# Nanobody design against a Crp/Fnr family regulator

The target is a Crp/Fnr family transcriptional regulator from Alphaproteobacteria, possibly a single domain of it. Its site is a helical surface of mixed nonpolar and polar side chains.

Target sequence: MIPGSLDRMVIQKQDELQKIWKKLGGNNRDTLLKFAQFLLEREEADHPPIPVEPLGIPAPPGENVVQALKRLKKNYPMIETDIQLLDDASQFIMQKVLGAPDTLLIEKMEKLFLDNYQRWRERDRSDVVV

Starting nanobody (VHH): QVQLVESGGGLVQAGGTLKLSCAASGSISNFNLLAWYRQAPGKQRELVASIFSRGRTNYADSVKGRFTISKDNAENTLYLRMNSLKPEDTAVYYCKAYRLYGFELYGYWGQGTQVTVSS

The site includes nonpolar V66, L69, I93, M94, V97 and L98, basic K70 and K73, acidic D87 and D88, and polar S90 and Q91. Numbering runs sequentially along each chain, not by an antibody scheme.

All structures and effects here are computed, with nothing measured in a lab. Each mutant is made from and compared with the template, the best design so far. The first template is the starting nanobody, which has no reliable modelled pose.

Mutant 1. F52N in CDR2 has a positive predicted effect and becomes the template. The nanobody now settles on the target, with N52 hydrogen bonding to target Q91. A small amide probably suits this polar neighbour better than a phenyl ring, which cannot form that bond.

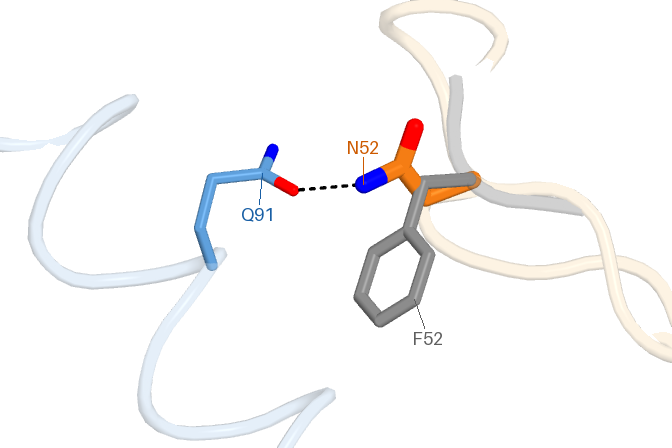
F52N beside target Q91, with the old side chain gray, the new one orange and target residues blue. Throughout, dashed lines are the polar contacts of just the one model drawn; the text counts only contacts that most of the models share.

Mutant 2. Y106H with G107L, both in CDR3, scores far below the template. Neither original residue touches the target consistently, so contacts do not explain why the pose becomes uncertain. Replacing a flexible glycine might disturb the loop.

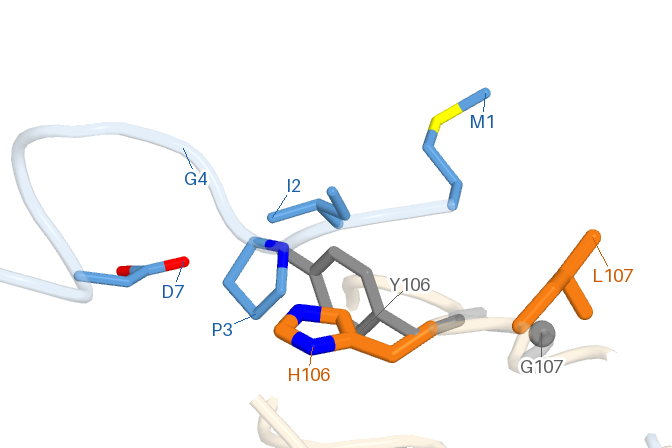
Y106H and G107L overlaid on the template's pose, with target M1, I2, P3, G4 and D7.

Mutant 3. R56E with N58T in CDR2 scores above the template, and both are carried forward. Position 56 makes no lasting target contact before or after, and position 58 only grazes target L98 in either form. The contacts explain little, and neither substitution can be credited alone.

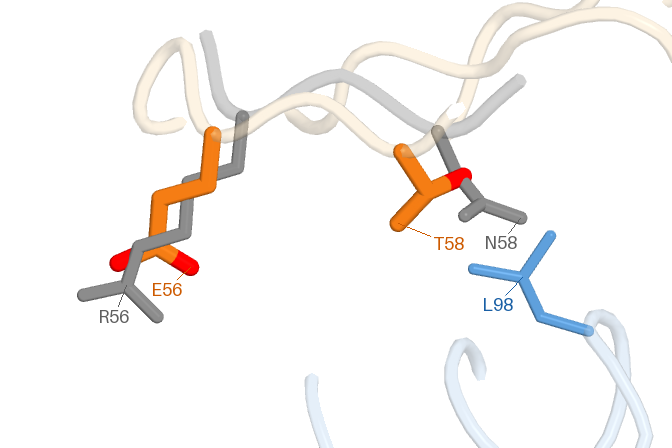
R56E and N58T shown with target L98.

Mutant 4. For L100A with L105V in CDR3, the predicted effect is strongly negative. L100 rests against target S90 and I93, whereas alanine just brushes target M94. Position 105 moves from target V97 to M94, and binder L33 also loses V97. The shorter side chains probably cover this nonpolar patch less well.

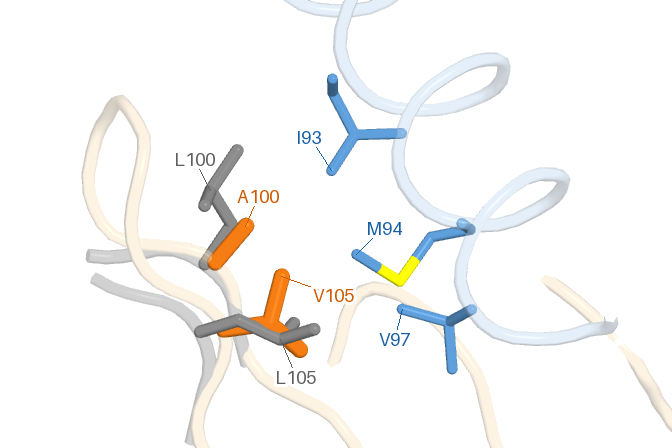
L100A and L105V with target I93, M94 and V97.

Mutant 5. R54S in CDR2 scores far below the template. R54 forms salt bridges with target D87 and D88 and lies against Q91, but the serine mutant has no dependable pose. Serine lacks both the charge and the reach, which suggests that arginine anchors the nanobody here.

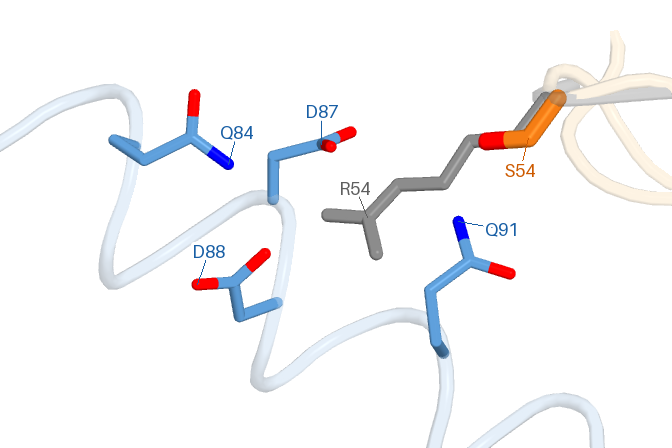
R54S with target Q84, D87, D88 and Q91.

Mutant 6. S50Q with R54K in CDR2 has a large negative predicted effect, and placement becomes uncertain. Lysine keeps the positive charge but may not bridge target D87 and D88 as arginine's broad guanidinium group does. Alternatively, glutamine may crowd a spot where S50 only skims target L98.

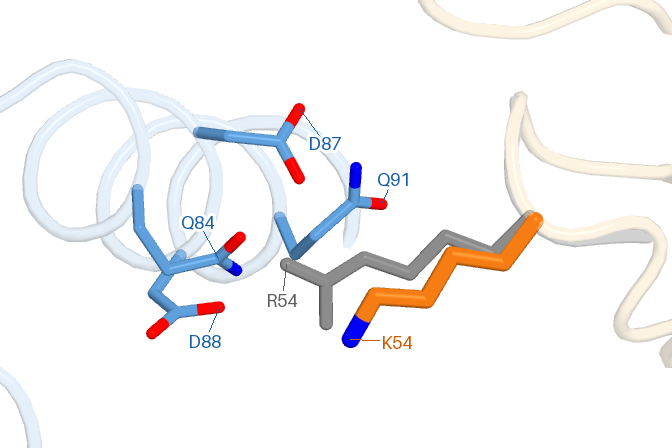
R54K overlaid on the template's pose, with target Q84, D87, D88 and Q91.

Mutant 7. Combining R54Q in CDR2 with L100Y in CDR3 scores far below the template. No clear pose remains. Neutral glutamine cannot form the salt bridges to target D87 and D88, and tyrosine adds bulk where leucine meets target S90 and I93. Either could contribute.

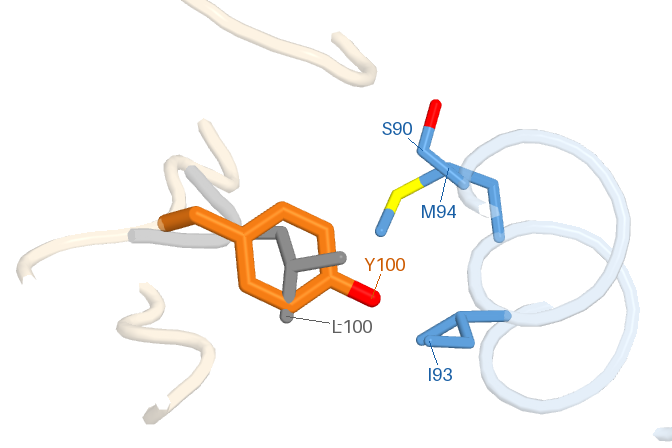
L100Y overlaid on the template's pose, with target S90, I93 and M94.

Mutant 8. The predicted effect of L33E in CDR1 with Y98R in CDR3 is strongly negative. In the template, binder L33 sits against target M94, V97 and L98, and binder Y98 against V97. The mutant is not placed reliably, plausibly because charges are costly to bury against these nonpolar residues.

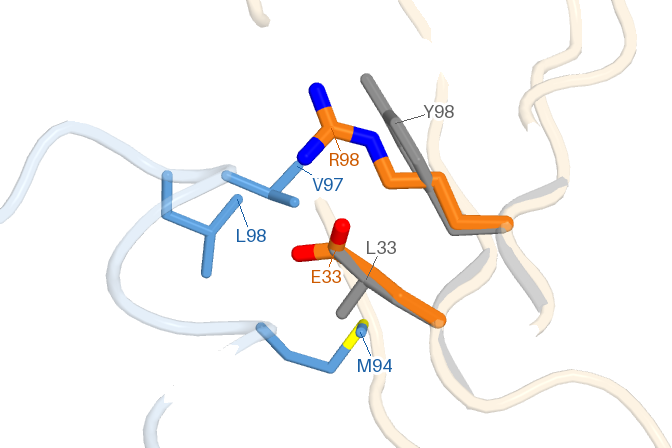
Binder L33E and Y98R overlaid on the template's pose, with target M94, V97 and L98.

Mutant 9. L100Y alone scores below the template. The pose shifts, and tyrosine keeps contact with target I93 while trading S90 for L69. The ring is accommodated, though its bulk or its hydroxyl may fit imperfectly. This milder loss suggests that R54Q adds to the damage in mutant 7.

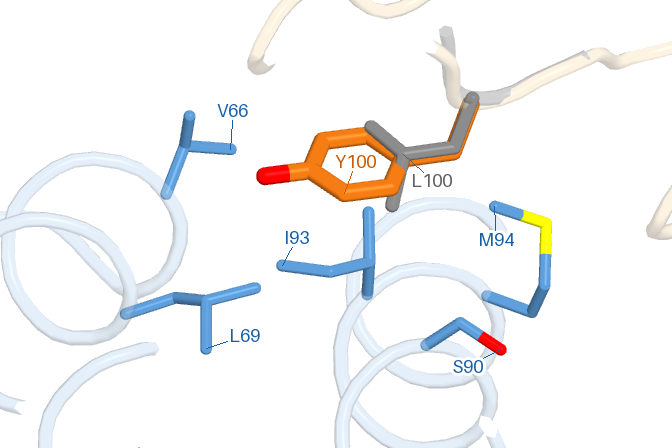
L100Y with target V66, L69, S90, I93 and M94.

Mutant 10. N52K in CDR2 with L100N in CDR3 has a large negative predicted effect. The pose is no longer well defined. Long, charged lysine may not reproduce the hydrogen bond from N52 to target Q91, and polar asparagine is probably a poor partner for target I93. Their separate effects are unknown.

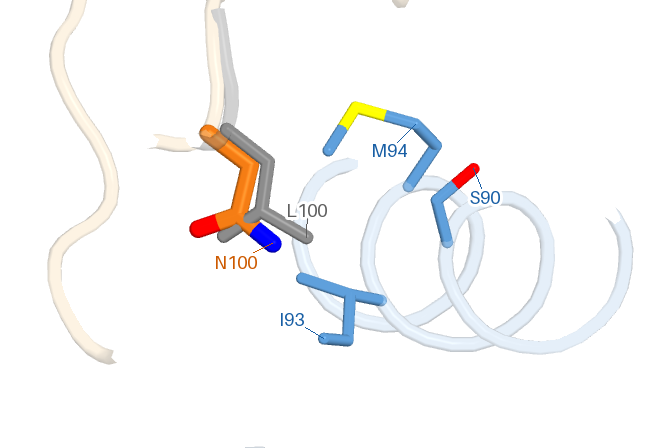
L100N overlaid on the template's pose, with target S90, I93 and M94.

Mutant 11. Y98Q in CDR3 scores far below the template on its own. The tyrosine lies against target V97, and with glutamine the nanobody finds no convincing position. Even an uncharged polar side chain seems unable to replace the ring's broad nonpolar face.

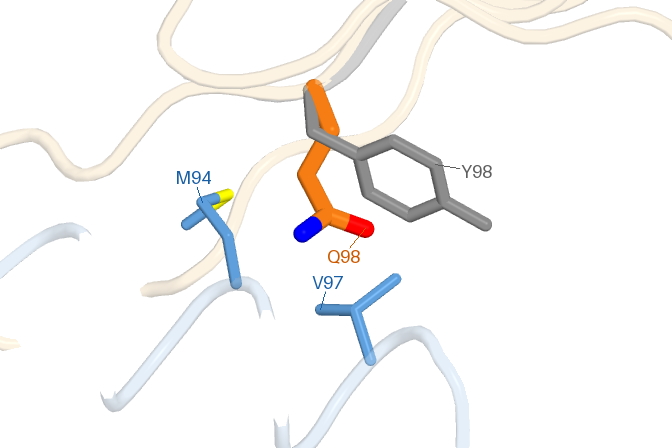
Binder Y98Q overlaid on the template's pose, with target M94 and V97.

Mutant 12. With Y98P, the predicted effect is again strongly negative and the pose uncertain. Proline is largely nonpolar, but it is short and constrains the backbone. Both single substitutions are consistent with a need for tyrosine's ring, whether to cover target V97 or to support CDR3.

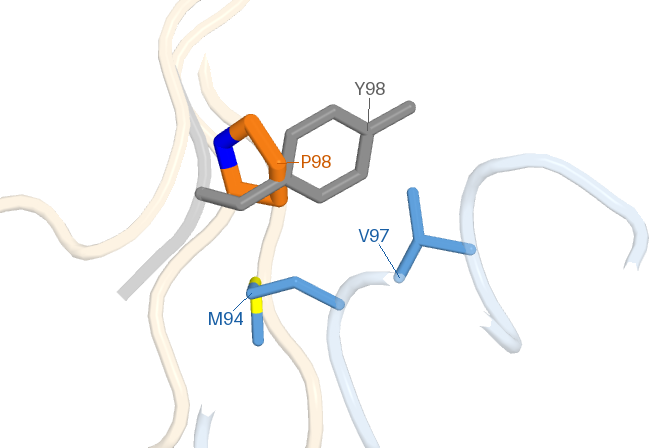
Binder Y98P overlaid on the template's pose, with target M94 and V97.

Mutant 13. L100E with F103W in CDR3 scores far below the template and leaves no trustworthy pose. F103 nestles against target L69, K70 and K73, presumably using the lysines' hydrocarbon stems. Tryptophan may be too large there, while glutamate brings a charge to the position beside target I93.

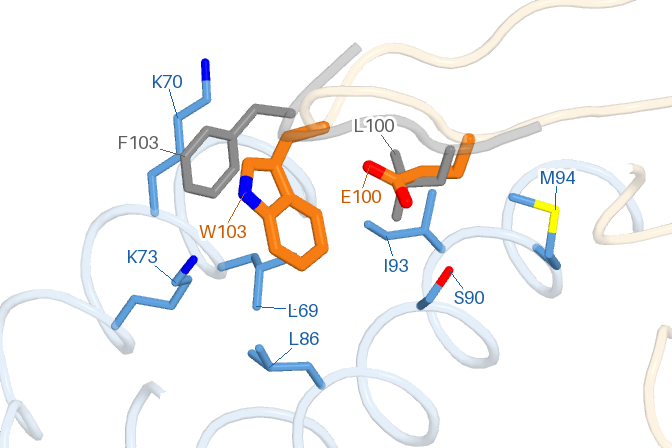
L100E and F103W with target L69, K70, K73, S90 and I93.

Mutant 14. R54D in CDR2 with F103V in CDR3 has a large negative predicted effect. Placement is again unresolved. Aspartate would be expected to repel target D87 and D88, and valine offers less surface than phenylalanine to target L69, K70 and K73. The pair does not show how much F103 matters alone.

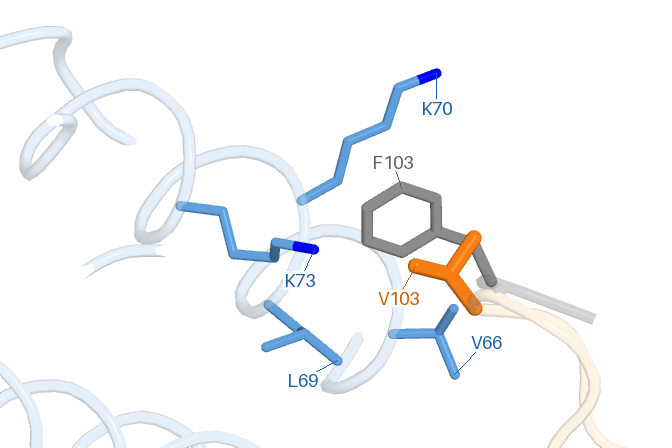
F103V overlaid on the template's pose, with target V66, L69, K70 and K73.

Mutant 15. L100F with G102D in CDR3 scores above the template and replaces it. Where leucine meets target S90 and I93, phenylalanine reaches V66, L69 and I93, an entirely nonpolar set. Position 102 has no persistent target contact as either residue. The contrast with L100Y suggests that a ring without a hydroxyl suits this spot, but G102D may share the credit.

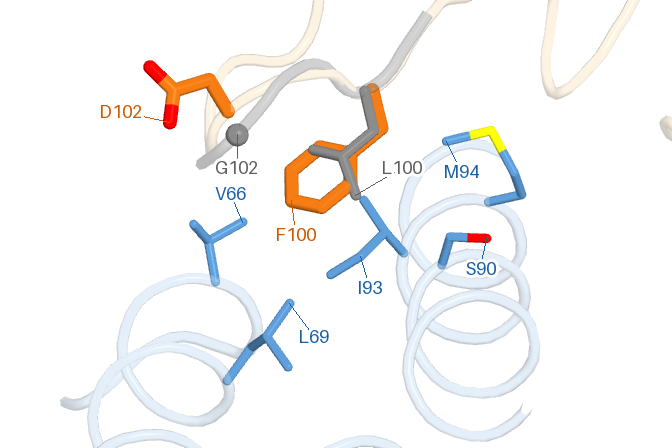
L100F and G102D with target V66, L69, S90, I93 and M94.

The best design overall is mutant 15, carrying F52N, R56E, N58T, L100F and G102D. It scores far above the starting nanobody, and its predicted interface is moderately confident.

Final sequence: QVQLVESGGGLVQAGGTLKLSCAASGSISNFNLLAWYRQAPGKQRELVASINSRGETTYADSVKGRFTISKDNAENTLYLRMNSLKPEDTAVYYCKAYRFYDFELYGYWGQGTQVTVSS

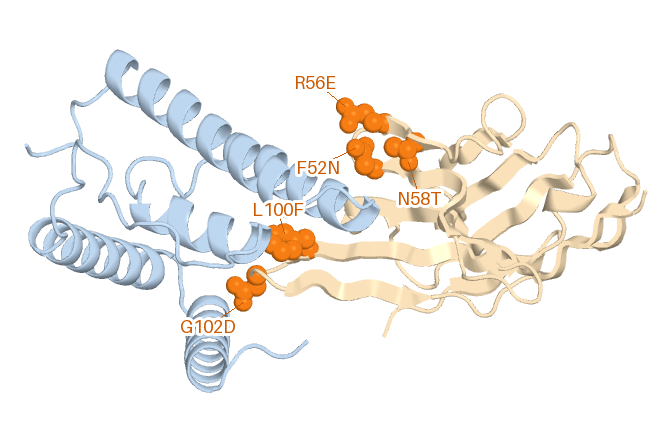
The final complex, with the target pale blue, the binder pale orange and side chains that differ from the start as orange spheres.

On the polar side of the site, the predictions favor arginine at binder position 54 to pair with target D87 and D88, and small hydrogen bonding residues, N52 and S53, facing target Q91.

Elsewhere they favor sizeable nonpolar side chains. Binder L33, Y98 and L105, joined by N32 and framework L47, cover the patch formed by target M94, V97 and L98. Binder F100 meets target V66, L69 and I93, while F103 lies along target L69, K70 and K73.

The clearest things to avoid, each tested alone, are serine at binder position 54, glutamine or proline at 98, and tyrosine at 100. Paired substitutions also argue, less directly, against any other tested replacement of R54, against shrinking the CDR3 contact residues, and against placing charged or polar side chains on the target's nonpolar patches.